The target is V-type ATP synthase subunit H from an unclassified Candidatus Bathyarchaeota archaeon, possibly a single domain of it.

Target sequence: MSGRLKNLLAKAEEEAQGIMSEAQAKADQMVNAAKEESERRLVKAQYRTDLDEFLVDAEKEARQEAKKIEKEYDKQAQEIKTFPVEKIKEAAGMVVEEVLQR

Starting binder sequence: SSSERRKELIEELKDDEDDLQDLINHRNSVKAALAAAQKEADDDDDDDAKEAAEIYQIMVLILNILINAMLLRILAVRVALRKVIAKEAEESS

In silico complex, binder last:
């Protein structure tokens, strides 16, 4: 009777250790999966933030460059207006013949 | 569709850059003609050479305007291309 009782208690302890060990392995697996998903989401979010900032900065630089070119364009248009119209027409005709028609 | 758009913008950019270089080369040729006309104005009968130099100077100004217009066009194409490339990267991630 006491030998049977000791065997039953030993078996129960063995089953409890197995349940605890299996639960620990499952918990470790769930923690590792959560870590991997968290890292994947963080990398994706950082990549998109970096791309958005790049596009904003590039568009700002393009607007600044365009303003510089437009100022030069306006200055040159004003300089041309200081010449007689007949000479402007002659020069424009020569440019068209040599650059745009050929 | 976005791959076709990217290819169209790249081809347009190459064509525009080639046209820009042609305008720059022409401006350099006109600048050389200006220098020659100025030298003749100094050495010989001033009136005819002075008029030619003035015409060449106006031609340089016109070419500068065309070059700046082409630079604005190239800038717009580059911005459009960056947007298409960024959209492709977003869709593939």
């Amino acid at each position: 009777m006491s030998g049977r009782l000791k065997n039953l208690l030993a078996k129960a302890e063995e089953e409890a250790q197995g349940i605890m060990s299996e639960a620990q392995a499952k918990a470790d697996q769930m923690v590792n999966a959560a870590k991997e998903e968290s890292e994947r989401r963080l990398v994706k979010a950082q990549y998109r933030t970096d791309l958005d900032e790049f596009l904003v900065d590039a568009e700002k630089e393009a607007r600044q460059e365009a303003k510089k070119i437009e100022k030069e364009y306006d200055k040159q248009a004003q300089e041309i207006k200081t010449f007689p119209v007949e000479k402007i027409k002659e020069a424009a005709g020569m440019v068209v013949e040599e650059v745009l028609q050929r | 569709s976005s791959s076709e758009r990217r290819k169209e913008l790249i081809e347009e950019l190459k064509d525009d850059e080639d046209d820009l270089q042609d305008l720059i080369n022409h401006r350099n040729s006109v600048k050389a003609a200006l220098a020659a006309a100025q030298k003749e104005a100094d050495d010989d009968d001033d009136d005819d050479a002075k008029e030619a130099a003035e015409i060449y100077q106006i031609m340089v100004l016109i070419l500068n305007i065309l070059i700046n217009a082409m630079l604005l066009r190239i800038l717009a194409v580059r911005v459009a291309l960056r947007k298409v490339i960024a959209k492709e990267a977003e869709e593939s991630s």

All structures and effects on binding below are a model's predictions, plausible estimates rather than measurements.

The first variant makes the edits N25D and E54M in the starting binder, our initial incumbent. N25, on the binder's first helix, has no consistent partner. E54, on its second, rests against target F83 and forms a salt bridge with target K87. The calculation is essentially indifferent, and the incumbent stays. D25 still touches nothing, while M54 keeps both neighbors but loses the charge pairing. The binder shifts and its D22 pairs with target R102, which may offset that loss.

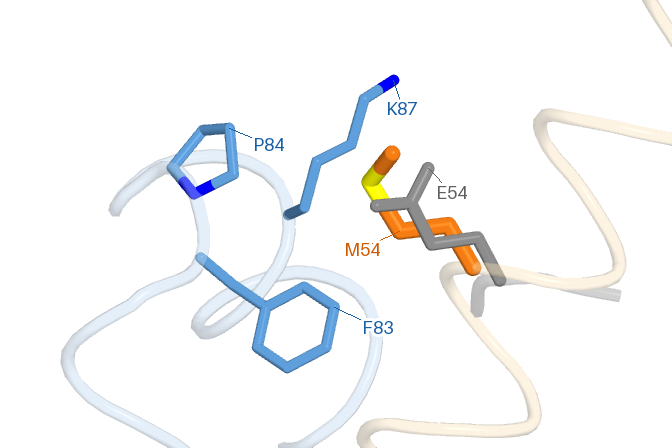
E54M beside target F83, P84 and K87, with the old side chain gray, the new one orange and target residues blue. Throughout, dashed lines are the polar contacts of just the one model drawn; the text counts only contacts that most of the models share.

Next come L61Q, I65F and L66Y, all on the second helix. L61 lies against target E79 and I80, I65 meets target Y73 and Q76, and L66 only grazes target V95. This variant is strongly disfavored by the calculation. No reliable bound arrangement emerges, so there are no new contacts to read. A polar amide beside I80 or crowding by the aromatic rings could be responsible.

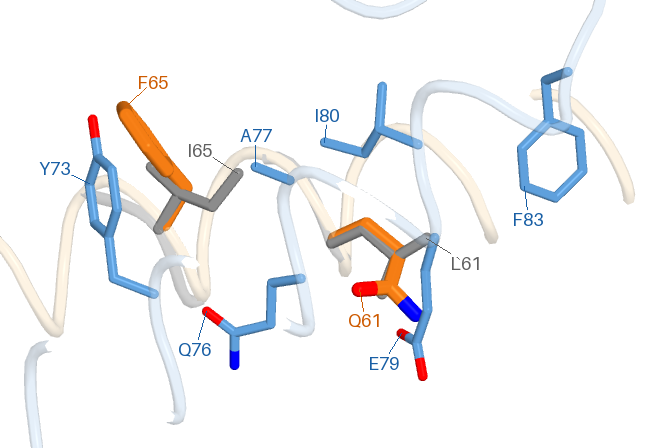
I65F and L61Q overlaid on the incumbent's pose, near target Y73, Q76, E79 and I80.

L66A, L72V and L75I change three binder leucines. L66 has only its light touch on target V95, whereas L72 covers target A66, I69 and E70, and L75 covers A62, E65 and A66. The calculation disfavors the set. In a shifted pose, A66 of the binder touches nothing, V72 retains only target I69, and I75 keeps the leucine's partners. Lost reach at position 72 is a plausible cause, since target alanines offer little side chain to meet it halfway.

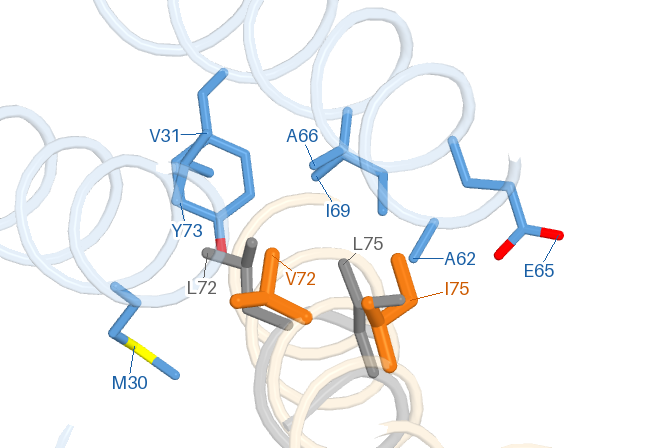
L72V and L75I with the old binder laid onto the new pose, near target A62, E65, A66 and I69.

The following variant combines L72R, L75S and A86E. The two leucines span the target from A62 to E70, and binder A86 sits against target L51 and L55. It is heavily disfavored, and the model cannot place the binder with confidence. Each edit puts a charged or polar group where a nonpolar one was in contact, probably giving up hydrophobic burial at several places together.

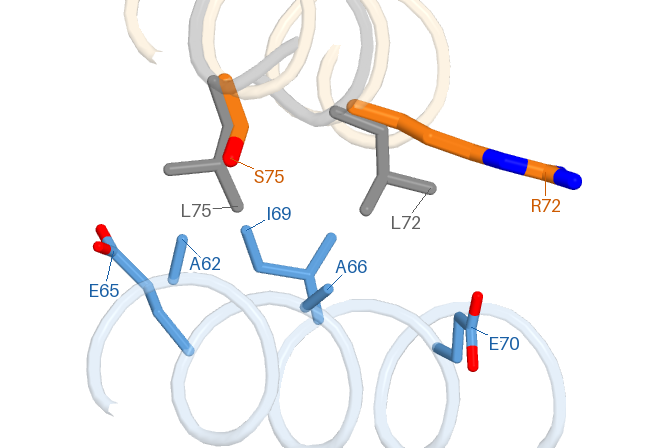
L72R and L75S overlaid on the incumbent's pose, near target A62, E65, A66, I69 and E70.

Now consider I55A, L75A and E90R. Binder I55 contacts target K87, E90 and A91, L75 lies by target A62, E65 and A66, and the binder's own E90 brushes target R48. The calculation comes down firmly against this variant. The pose moves, with A55 scarcely reaching target A91 and A75 losing its contacts. R90 pairs with target D52 but approaches the positive R41 and R48. Both the lost packing and the repulsion may contribute.

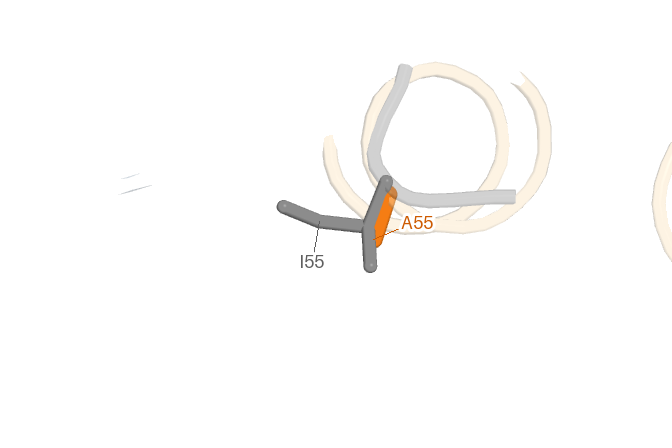
I55A with the old binder laid onto the new pose, where no target residue is near enough to draw.

L23F, L61V and L72Q involve both binder helices. L23 is at the edge of contact with target V99, L61 meets target E79 and I80, and L72 meets A66, I69 and E70. The result is disfavored. F23 now rests on V99 and V61 keeps the leucine's partners, but Q72 holds only I69. The binder shifts, and its A86 leaves target L51. As with valine, replacing L72 accompanies a smaller footprint, suggesting that leucine suits this spot.

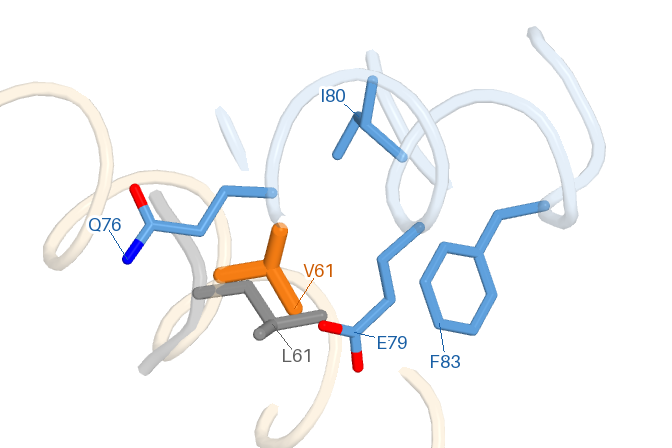
L61V beside target Q76, E79, I80 and F83.

L61W and N64T alter neighboring turns of the second helix, where L61 faces target E79 and I80 and N64 rests on target Q76. The pair is disfavored by a wide margin, with no dependable pose. Tryptophan may be too bulky here, and threonine is shorter than asparagine and has modest helix propensity, but the two effects cannot be separated.

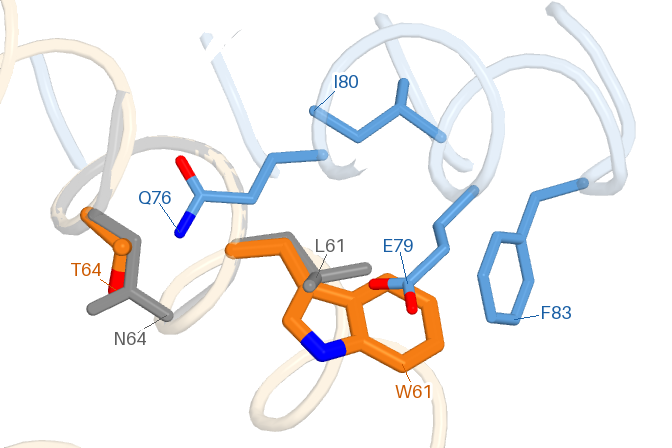
L61W and N64T overlaid on the incumbent's pose, near target Q76, E79, I80 and F83.

Another variant brings together E54H, N64V and A86M. Originally, E54 engages target F83 and K87, N64 touches target Q76, and A86 touches target L51 and L55. The calculation strongly disfavors it. H54 keeps F83 but loses K87, V64 still meets Q76, and M86 adds target F54. As the pose shifts, binder H26 leaves target E98. The lost salt bridge is an incomplete explanation, because E54M also removed it without an overall penalty. The contacts leave the size of this decline unexplained.

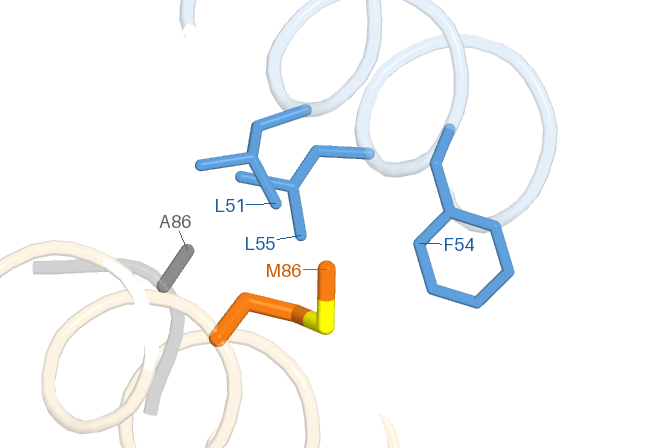
A86M beside target L51, F54 and L55.

With I58V and L75F, one side chain shrinks and another grows. Binder I58 nestles among target F83, K87 and A91, while L75 meets A62, E65 and A66. This combination is sharply disfavored. V58 remains well surrounded, by target I80, F83, I88 and A91, but F75 touches only A62, and binder A86 loses target L51. The rigid ring may fit poorly and displace the helix, though the valine could share the blame.

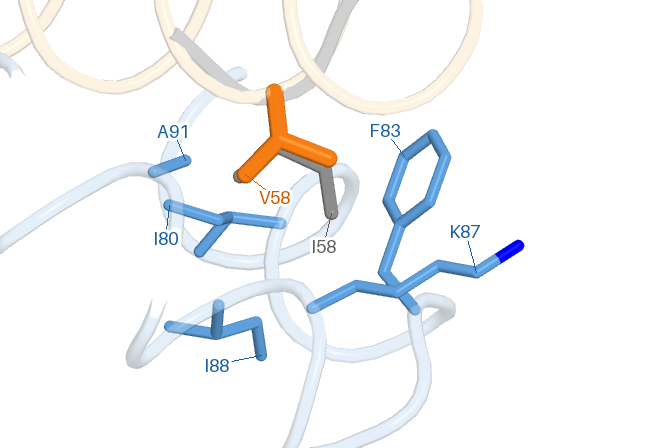
I58V among target I80, F83, K87, I88 and A91.

I58N, L61Y and I62K change a cluster on the binder's second helix. I58 contacts target F83, K87 and A91, L61 contacts E79 and I80, and I62 contacts A91, A92 and V95. The calculation is strongly unfavorable. The binder adopts a different pose altogether: N58 skims target Q76, Y61 has no stable partner, and K62 lies by I69 and Y73, hydrogen bonding to Q76. Burying an amide and a charge in the original hydrophobic patch is probably too costly.

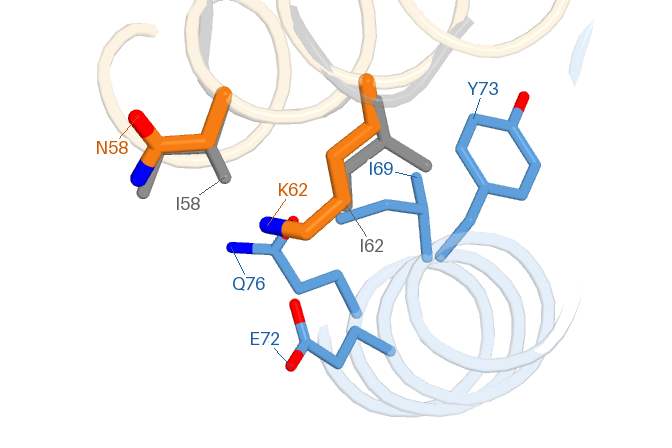
I62K and I58N with the old binder laid onto the new pose, near target I69, E72, Y73 and Q76.

The next edits are N68L and L75I. Binder N68 touches target I69 and hydrogen bonds to Q76, and L75 meets target A62, E65 and A66. This variant is favored by the calculation and becomes the incumbent, carrying both edits forward. L68 spreads over target I69, E72 and Y73, while binder N64 takes up hydrogen bonding to Q76 and I65 gains target A77. I75 keeps A62 and E65. Leucine at 68 is the likelier contributor, adding nonpolar packing while a neighbor satisfies Q76, although neither edit is tested alone.

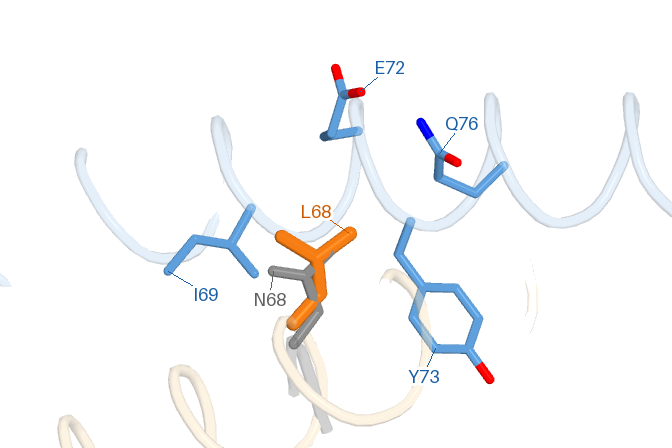
N68L beside target I69, E72, Y73 and Q76.

E51L and I65V are made on this new incumbent, in which E51 forms a salt bridge with target K87 and I65 sits among target Y73, Q76, A77 and I80. The pair is markedly disfavored, and no trustworthy pose remains. Removing the charge pair, trimming a well-enclosed side chain, or both could account for it.

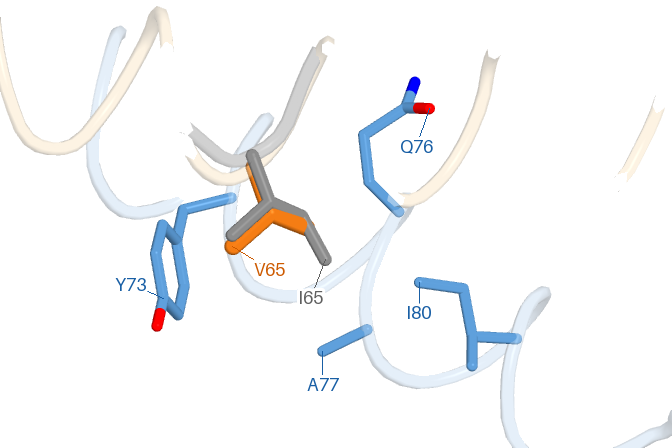
I65V overlaid on the incumbent's pose, near target Y73, Q76, A77 and I80.

D22M and A89S lie far apart along the binder. D22 forms a salt bridge with target R102, and A89 rests on target Y47. The calculation shows no clear preference, so the incumbent is retained. In a shifted pose, M22 still lies along R102 without the charge pairing, and S89 loses Y47. These outlying contacts appear to be dispensable.

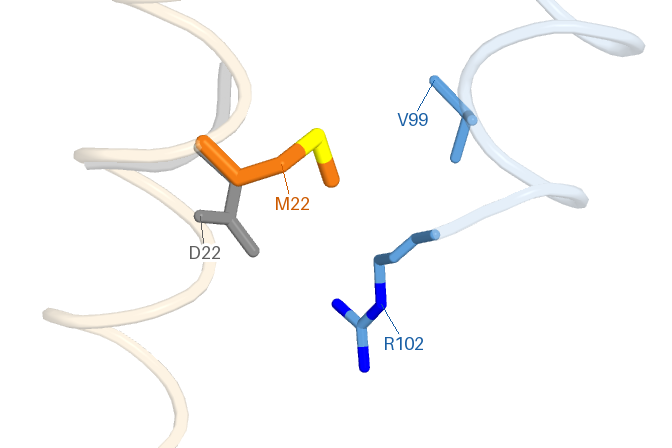
D22M beside target V99 and R102.

Then come D22I, M59A and N64D. Binder D22 pairs with target R102, M59 covers target A91, M94 and V95, and N64 hydrogen bonds to target Q76. The calculation disfavors this variant. I22 loses R102, A59 only skims the methionine's partners, and D64 hardly reaches Q76. Since the salt bridge at 22 seemed expendable, thinner packing at 59 and the missing hydrogen bond at 64 are the likelier causes.

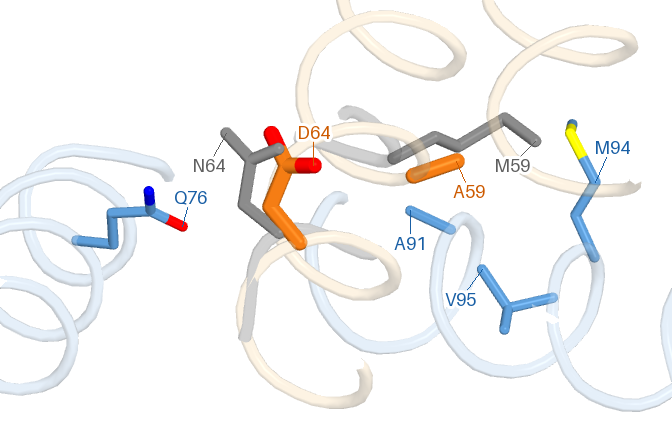
M59A and N64D near target Q76, A91, M94 and V95.

I65Y and S93L pair a central position with the binder's last residue. I65 contacts target Y73, Q76, A77 and I80, while S93 lightly touches target K44 and Y47. The variant is strongly disfavored. Y65 retains only Y73, L93 finds no partner, and binder E51 loses its salt bridge to target K87. Phenylalanine, valine and tyrosine at 65 all accompany large declines, suggesting a site particular about shape, though each comes with other edits.

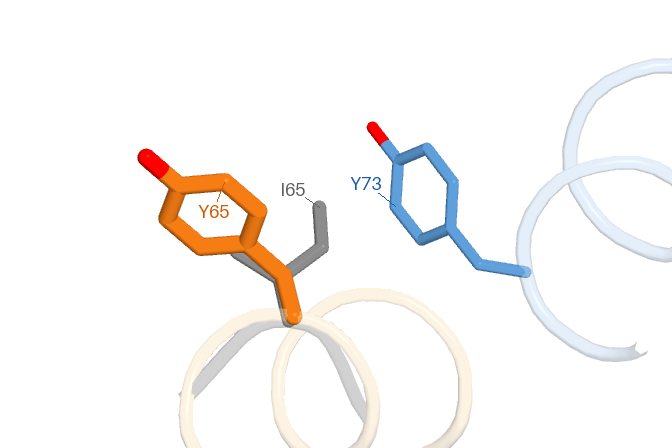
I65Y with the old binder laid onto the new pose, beside target Y73.

L61I, V79L and E90I are spread along the second helix. L61 meets target E79 and I80, V79 just reaches target A62, and binder E90 forms a salt bridge with target R48. The calculation favors this variant, and all three edits are kept. I61 adds target Q76 and F83, L79 settles on A58 and E59, and I90 lies against R48 and L51. Binder I58 and I62 also gain target I80. Broader nonpolar packing seems to outweigh the lost salt bridge, but no single edit can be credited.

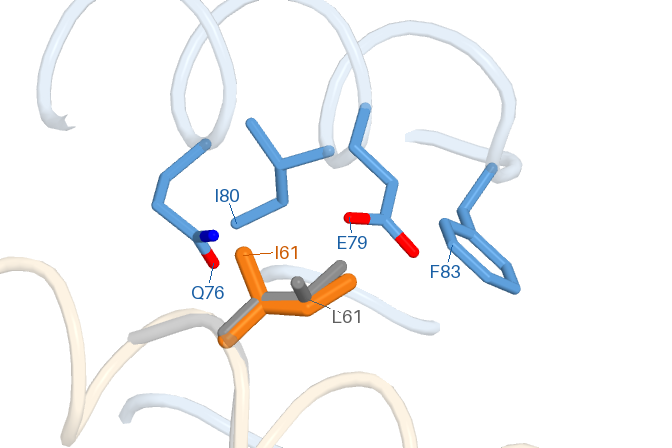
L61I beside target Q76, E79, I80 and F83.

That variant is the best overall, with a confidently predicted interface. It differs from the start by L61I, N68L, L75I, V79L and E90I.

Final binder sequence: SSSERRKELIEELKDDEDDLQDLINHRNSVKAALAAAQKEADDDDDDDAKEAAEIYQIMVIILNILILAMLLRIIAVRLALRKVIAKEAIESS

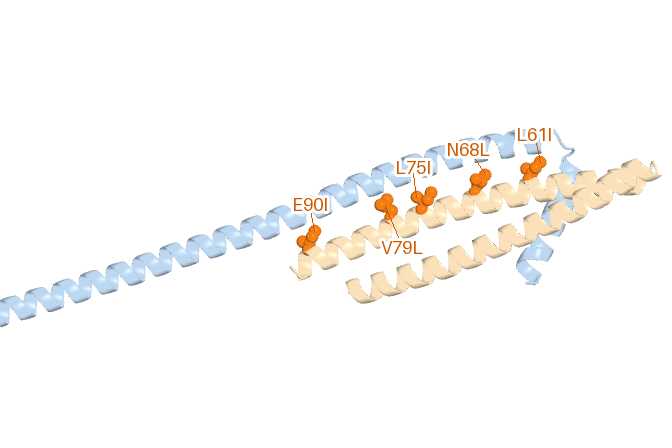
The final complex, with the target pale blue, the binder pale orange and the changed side chains as orange spheres.

For this target, the predictions favor a long binder helix with a stripe of medium-sized nonpolar side chains. Binder I55, I58, M59, I61 and I62 cover the patch around target I80, F83, A91 and V95. I65 and L68 meet target Y73, and L72 reaches A66, I69 and E70. Isoleucine or leucine at 75, followed by L79, A86 and I90, continues the stripe toward target L51. Polar partners belong alongside it: binder N64 for target Q76, and E51 and E54 for target K87, although the charge at 54 appears negotiable.

The predictions weigh against aromatic rings at binder positions 61, 65 and 75, shorter side chains at 55, 59, 65, 72 and 75, and polar or charged groups at 58, 62, 72 and 86. Because every variant combines edits, these are patterns across variants and remain uncertain for any one position.